# Nanobody mutations against Klebsiella TolA

The target is the cell envelope integrity protein TolA from Klebsiella.

Target sequence: MTCLFAPSLGNLGSPTFPPEHSKIVVYAAQIRNAIVAEMYEPDAYKGKACSIRIYLQPDGSVNSATAKEGDAKLCKAAISAITRAKIPAAPDNETYQRVKNAALDFRL

Starting nanobody (VHH), numbered sequentially along the chain: QVQLVETGGGLVQPGGSLRLSCTASGFTFGLNIETWYRQAPGKQRELVAVIVSWIDETNYTDSVRGRFTISRDNTKNMVYLQMNSLKPEDTAVYYCNVLGTSSWGQGTQVTVSS

The predicted pose of the binder on its target:
């Protein structure tokens, strides 16, 4: 299993997570990484922001993505990235329930 | 490049309280997962608390649960750690971090002693 949060830090920098929440944090990071991978030319939006509400399905597909506020061009780019993102399925129902309705803040 | 600055540490007596602050500046991408860690002399750095504000999720290591509270002010891009009922075992340098970055601040010293 690939852990996206486990950097190659020595004893001083090795992060560990409490066991009961590591699945939720790991999945949140997978969502983030999937969306970031689809953001092109982020420097074009430096200093811009966009707030987007998303609703996910258990299989990771995006049911809806709605811009609430922000720079029109960044919001369009962010919704496009969210739509293209290959978000993995939630590992279980508990995790899905915690992440299914998310308020994303794109600030570049 | 994210710059992290921890403040709010100090010397307190057992049972006392402190509020730590973490200011993040520089480029951020959103969807952040913010954490507090601590490191006592001769010990490994350990996770204290995590917040995933964009899904309203917080969690704590068992030794601080019920005494410490992590929170975030999204408008100021600041993260806080409210520490109550402090014990000598809480003595450490406290660091905030954004998960997935290699950047660390200098930390802020918390010393709990009579």
């Amino acid at each position: 299993m690939t852990c996206l949060f486990a950097p190659s830090l020595g004893n001083l920098g090795s992060p560990t997570f409490p066991p009961e929440h590591s699945k939720i944090v790991v999945y949140a990071a997978q969502i983030r990484n999937a969306i970031v991978a689809e953001m092109y030319e982020p420097d074009a939006y430096k200093g811009k922001a966009c707030s987007i509400r998303i609703y996910l399905q258990p299989d990771g597909s995006v049911n809806s993505a709605t811009a609430k506020e922000g720079d029109a061009k960044l919001c369009k780019a962010a919704i496009s990235a969210i739509t293209r993102a290959k978000i993995p399925a939630a590992p279980d129902n508990e995790t899905y329930q915690r992440v299914k309705n998310a308020a994303l803040d794109f600030r570049l | 490049q994210v710059q992290l600055v921890e403040t709010g540490g100090g010397l307190v007596q057992p049972g006392g309280s402190l509020r730590l602050s973490c200011t993040a500046s520089g480029f951020t991408f959103g969807l952040n997962i913010e954490t507090w860690y601590r490191q006592a002399p001769g010990k490994q750095r350990e996770l204290v608390a995590v917040i995933v504000s964009w899904i309203d999720e917080t969690n704590y290591t068992d030794s601080v649960r019920g005494r410490f509270t992590i929170s975030r002010d999204n408008t100021k891009n600041m993260v806080y750690l409210q520490m109550n009922s402090l014990k000598p075992e809480d003595t450490a340098v406290y660091y905030c971090n954004v998960l997935g970055t290699s950047s660390w601040g200098q930390g802020t010293q918390v010393t709990v002693s009579s």

All structures here are computed, and every gain, loss or neutral effect is likewise an estimate, not a measurement.

## T58Y

The CDR2 mutation T58Y performs about as well as the starting design in silico. Neither threonine nor tyrosine keeps steady contact with TolA, so although the pose shifts, the added ring appears to contribute nothing to the interface. The starting design remains the current lead.

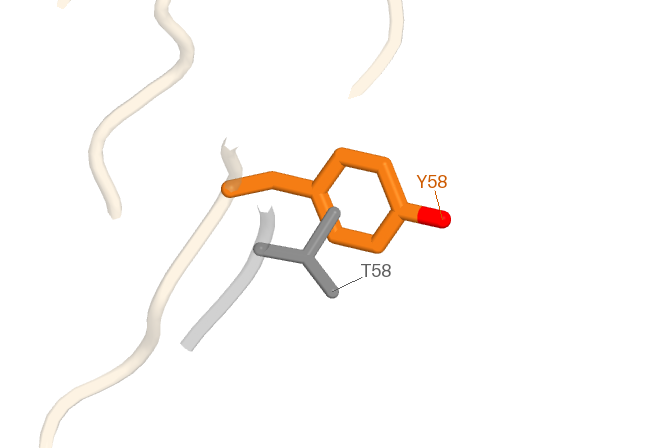
T58Y, with no target residue near enough to draw; close-ups show the old side chain in gray, the new one in orange and target residues in blue. Dashes in these pictures mark polar contacts in a single prediction; the text goes by what most predictions agree on, which may be fewer bonds.

## I55Q

With I55Q in CDR2, the nanobody is predicted to bind far more weakly. The isoleucine rests against the target's V99, whereas the glutamine variant cannot be placed on TolA with confidence. A polar amide probably suits this hydrophobic spot poorly, but there are no reliable new contacts to confirm that. I55 stays.

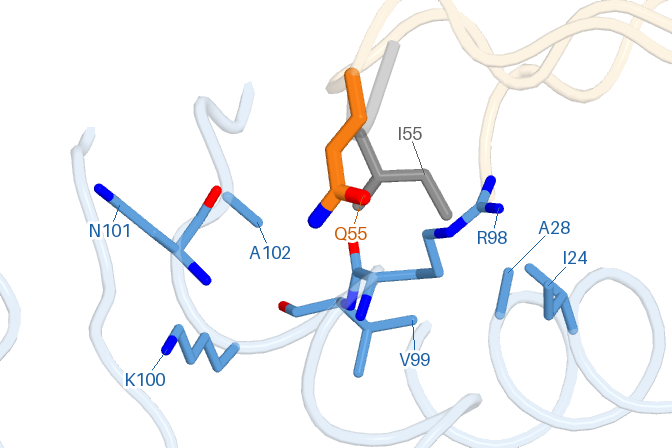
I55Q, laid onto the earlier design's pose, near target residues R98, V99 and A102.

## F27N

F27N, in CDR1, is expected to enhance affinity greatly and becomes the current lead. The phenylalanine lies against the target's L108, while asparagine only grazes R107. The gains come nearby: binder F29 reaches target P42 and forms a backbone-to-backbone hydrogen bond with R107, and the backbone of binder G30 bonds to target R32. Removing the ring may let the loop settle more closely against TolA.

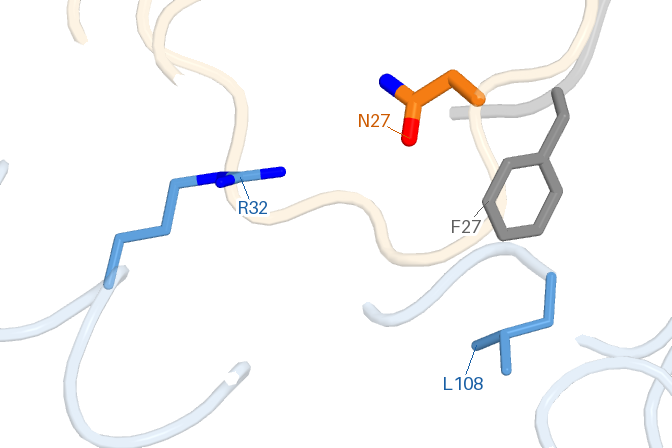
F27N with target residues R32 and L108.

## V50I

The CDR2 variant V50I underperforms the current lead in silico. Valine contacts the target's V25, and isoleucine keeps that contact while also reaching F17. The contacts do not explain the decline, though they show that extra hydrophobic contact is no guarantee of improvement. V50 is retained.

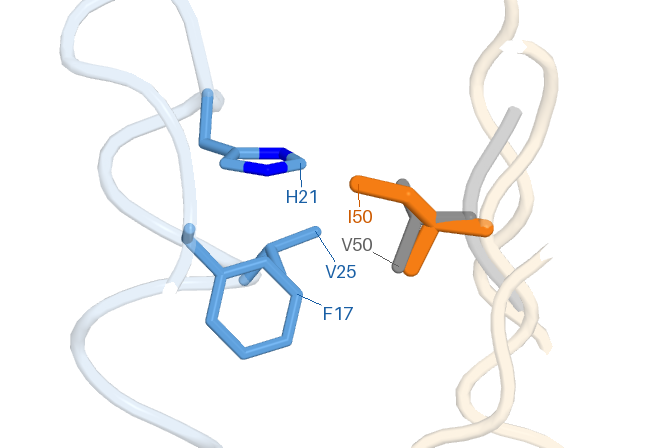
V50I beside target residues F17, H21 and V25.

## E57Y

Introducing E57Y in CDR2 gives a nanobody that is predicted to bind more tightly. Glutamate touches the target's I24 and forms a salt bridge with R98. In a shifted pose, tyrosine lies against I24, V25 and R98 and hydrogen-bonds to S22. A broad ring with a polar tip seems to more than repay the lost charge pair. This variant is now the current lead.

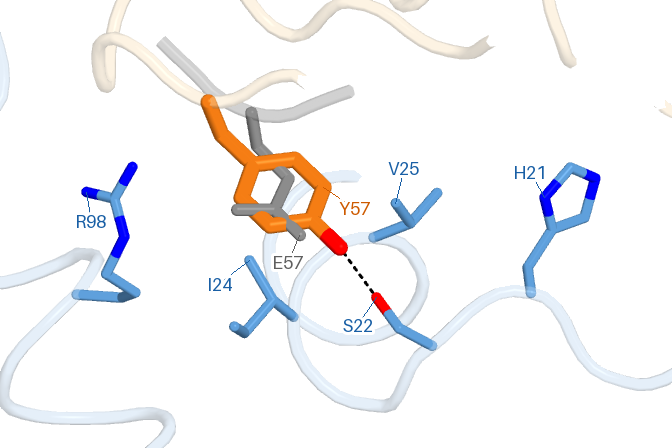
E57Y among target residues S22, I24, V25 and R98.

## T28F

T28F in CDR1 is expected to leave affinity about the same. Threonine only brushes the target's R107 and L108, whereas phenylalanine meets V36, M39, F106 and L108 and pairs with R107 through the backbone. The pose shifts, however, and binder F29 loses target V36, while binder G30 and L31 lose backbone hydrogen bonds to target R32 and D105, respectively. Gains and losses plausibly cancel, and T28 is kept.

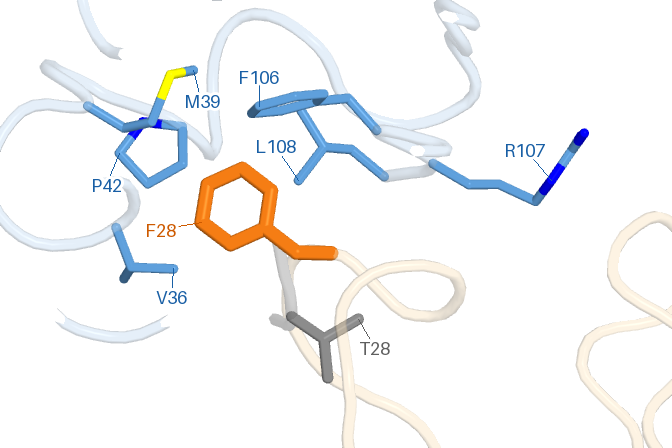
T28F, with the old binder laid onto the new pose, near target residues V36, M39, F106 and L108.

## F29S

In silico, the CDR1 variant F29S is on a par with the current lead. Phenylalanine covers the target's V36, M39, P42 and L108 and bonds to the R107 backbone, but serine merely skims V36. As the pose shifts, further CDR1 hydrogen bonds disappear, while binder L31 gains target I35 and the backbone of binder L99 bonds to R32. These new contacts may compensate, though they hardly explain why so much loss is tolerated. F29 stays.

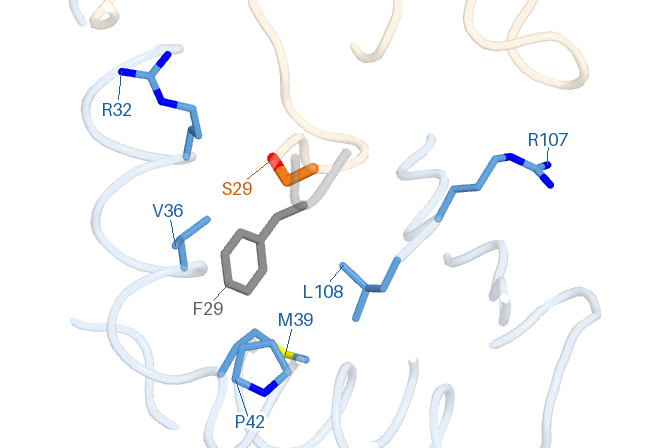
F29S with target residues V36, M39, P42 and L108.

## Y57R

Y57R is expected to reduce affinity sharply. Arginine hydrogen-bonds to the target's H21 and still touches I24, but it gives up tyrosine's contacts with S22 and V25 and brings a positive charge close to R98. Repulsion between the arginines is a likely cause. The pose also shifts, and CDR1 loses backbone pairing with target D105 and R107. The current lead keeps Y57.

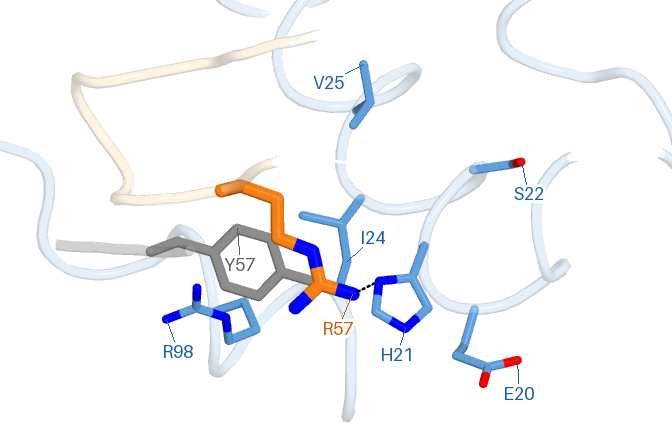
Y57R near target residues H21, I24, V25 and R98.

## V52I

No real change in predicted binding follows from V52I in CDR2. Valine is only just within reach of the target's V25 and A28, and the longer isoleucine sits against both. There seems to be room for an extra methyl group but little reward for it, so the mutation is not carried forward.

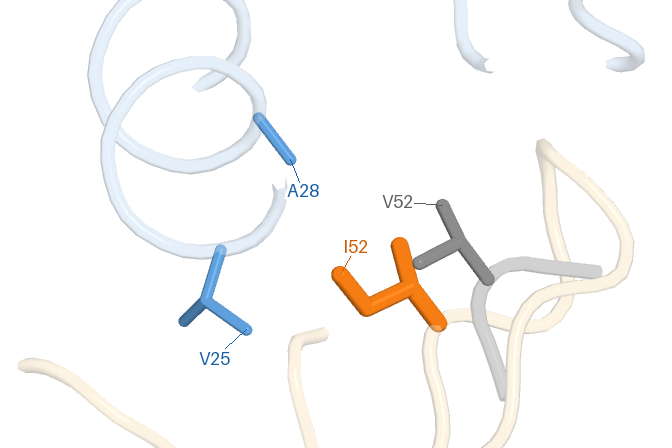
V52I facing target residues V25 and A28.

## W54F

The CDR2 variant W54F is predicted to bind about as tightly as the current lead. Tryptophan contacts the target's A28, I31 and L104 and forms a backbone hydrogen bond with A103. Phenylalanine preserves these, except that it trades I31 for R32, while some CDR1 contacts rearrange. A smaller aromatic ring apparently covers this surface adequately. W54 is retained.

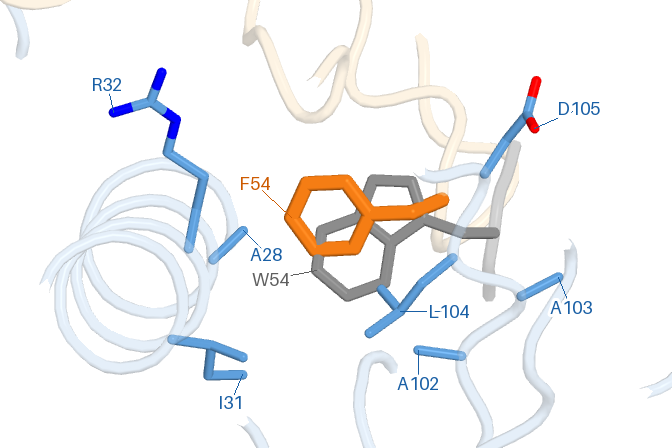
W54F with target residues A28, I31, R32 and L104.

## Y57I

With Y57I, the design underperforms the current lead in silico. Isoleucine still touches the target's I24 and R98 but loses V25 and has no hydroxyl to bond with S22. The pose shifts, and the backbone of binder D56 loses its hydrogen bond to R98. Hydrophobicity alone seems insufficient to replace tyrosine's reach and polar tip, and Y57 stays.

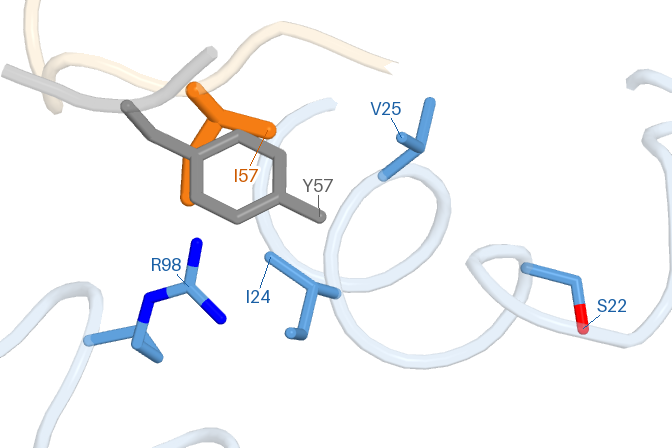
Y57I beside target residues S22, I24, V25 and R98.

## W54D

Weaker binding is predicted for W54D. Aspartate keeps the backbone bond to the target's A103, touches A103 and L104, and hydrogen-bonds to the D105 backbone, but it loses tryptophan's contacts with A28 and I31. The pose shifts and CDR1 reshuffles its hydrogen bonds. A short, charged side chain is probably a poor cover for this largely nonpolar surface, and the mutation is dropped.

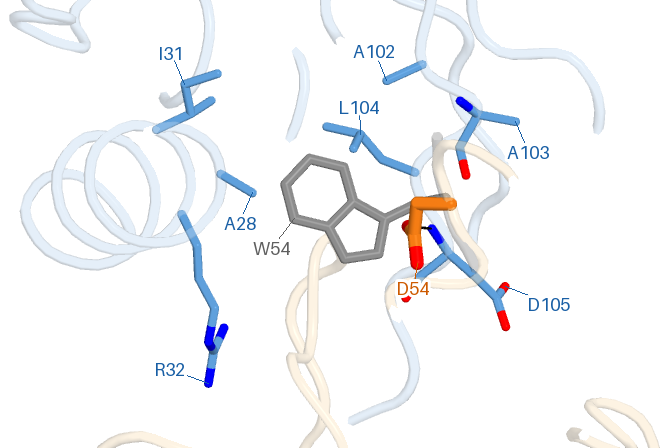
W54D among target residues A28, I31, A103, L104 and D105.

## L31F

The CDR1 variant L31F outperforms the current lead in silico and replaces it. Like leucine, phenylalanine contacts the target's R32, L104 and F106 and bonds through its backbone to R32 and D105, but it also reaches I35. Binder N32 gains a hydrogen bond to R32 and binder W54 gains target A102, although binder G30 loses its backbone pairing with R107. The larger ring likely fills the space between the target's helix and strand more completely.

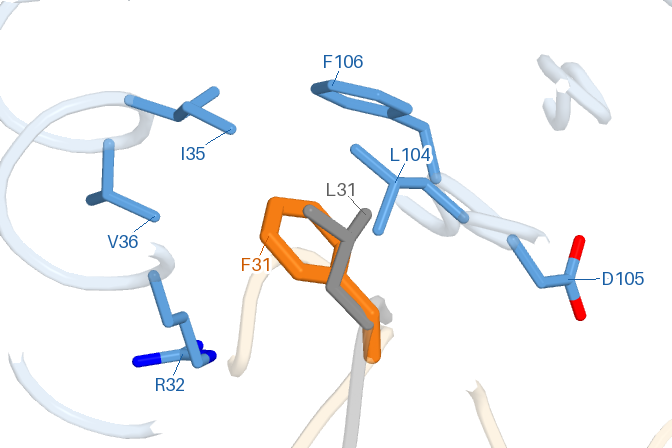
L31F with target residues R32, I35, L104, D105 and F106.

## F31R

F31R is predicted to bind much more weakly than the current lead. Phenylalanine nestles among the target's R32, I35, L104 and F106, whereas arginine finds no lasting contact. The pose shifts, and binder T28 and G30 lose their backbone bonds to R32. A positive charge is presumably unwelcome in a hydrophobic site bordered by a target arginine. F31 is kept.

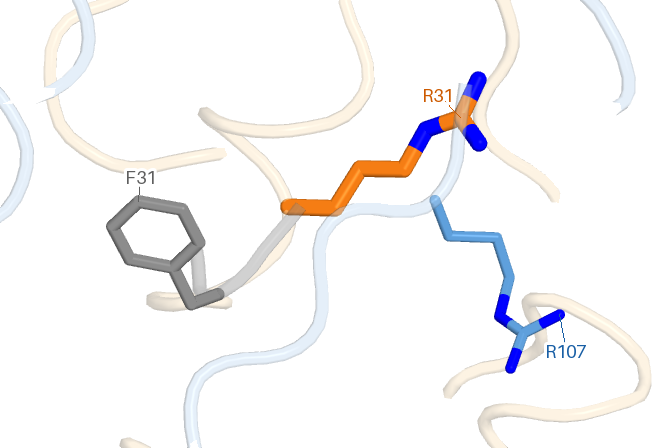
F31R, with the old binder laid onto the new pose, and target residue R107.

## F31Y

A large reduction in affinity is expected from F31Y. Tyrosine still meets the target's R32, L104 and F106, but it touches V36 in place of I35 and loses the backbone bonds to R32 and D105. Binder T28 and G30 also let go of R32. The added hydroxyl may fit poorly in this nonpolar site, displacing the ring and disturbing the loop. The current lead is unchanged.

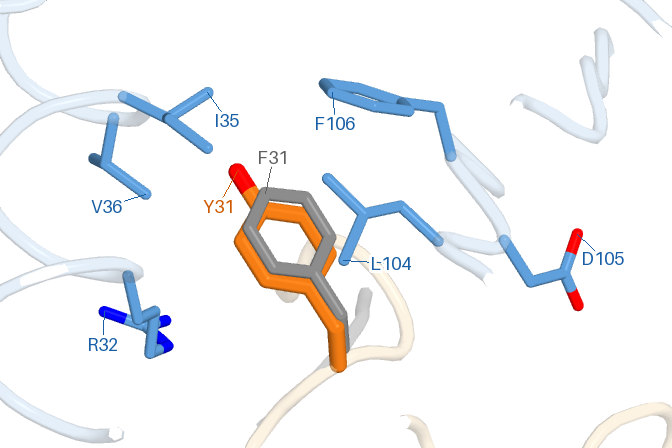
F31Y near target residues R32, I35, V36, L104 and F106.

## W54S

The variant carrying W54S underperforms in silico. Serine hydrogen-bonds to the backbone of the target's A103 but abandons tryptophan's contacts with A28, I31, A102 and L104. The pose shifts, and CDR1 loses bonds to target R32. As with aspartate, added polar bonding seems unable to make up for the missing ring, so W54 stays.

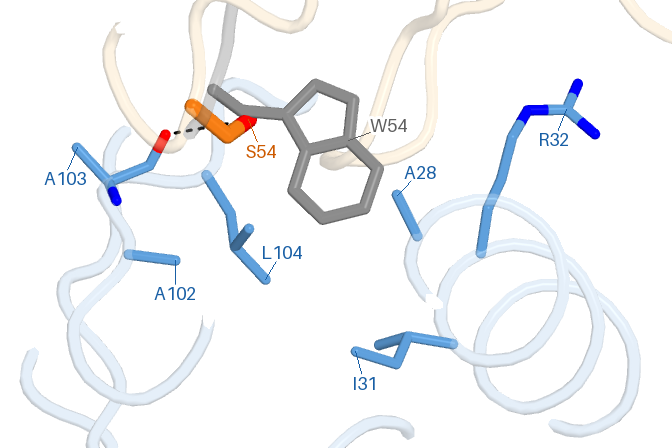
W54S with target residues A28, I31, A102, A103 and L104.

## W54Y

W54Y is expected to have little effect on affinity. Tyrosine retains the target's A28 and L104 and the backbone bond to A103, exchanges I31 and A102 for R32, and hydrogen-bonds to the A28 backbone. CDR1 gains some contacts and loses others. Taken with the other variants here, this suggests that an aromatic ring matters more than which ring it is. The current lead keeps its tryptophan.

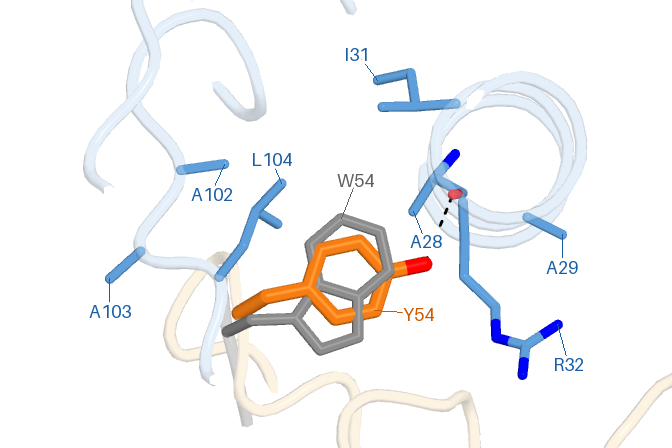
W54Y beside target residues A28, R32, A103 and L104.

## I55V

The I55V variant matches the current lead in silico. Valine, like isoleucine, sits against the target's V99 and A102 and bonds to R98 through its backbone, while binder W54 picks up contact with target R32. In contrast to glutamine, it preserves the branched, nonpolar character that this spot appears to need. I55 is retained.

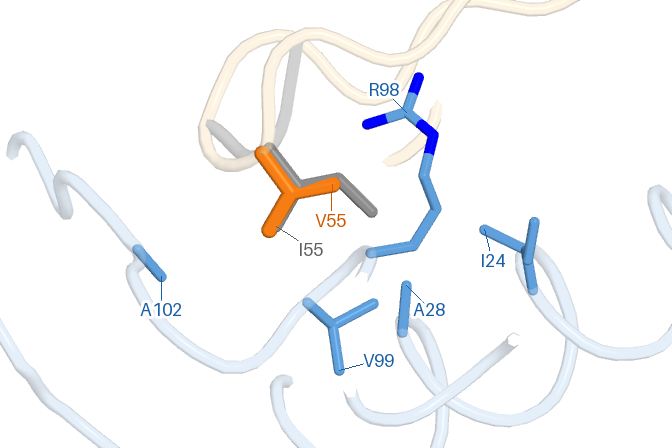
I55V near target residues R98, V99 and A102.

## Final design

The best design overall carries F27N, L31F and E57Y. It is predicted to bind far more tightly than the starting nanobody, and its interface is modelled with confidence.

Final sequence: QVQLVETGGGLVQPGGSLRLSCTASGNTFGFNIETWYRQAPGKQRELVAVIVSWIDYTNYTDSVRGRFTISRDNTKNMVYLQMNSLKPEDTAVYYCNVLGTSSWGQGTQVTVSS

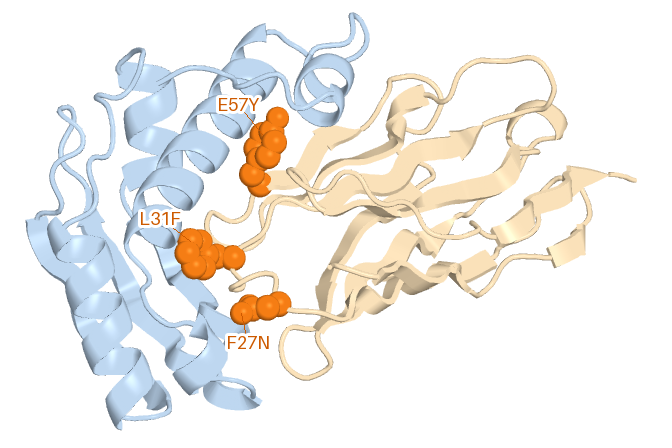
The whole final complex, with the target in pale blue, the binder in pale orange and the side chains that differ from the start as orange spheres.

## What TolA wants from a binder

The predictions favor an interface carried mainly by CDR1 and CDR2, with binder positions 31, 54, 55 and 57 especially sensitive to side-chain chemistry. Position 31 does best with phenylalanine, set against target R32, I35, L104 and F106. Position 54 calls for an aromatic ring over target A28 and L104, whether tryptophan, phenylalanine or tyrosine. Position 55 suits isoleucine or valine beside target V99 and A102. At position 57, tyrosine spans target I24, V25 and R98 and offers a hydrogen bond to S22 or, in the final model, H21.

Asparagine is strongly favored over phenylalanine at binder position 27, apparently because it helps CDR1 form backbone hydrogen bonds with target R32 and R107. The substitutions tried at binder positions 28, 29, 52 and 58 make little predicted difference, even where contacts change considerably.

On the binder, the predictions argue against arginine or tyrosine at 31, aspartate or serine at 54, glutamine at 55, isoleucine at 50 or 57, and above all at 57 a positive charge next to the target's R98.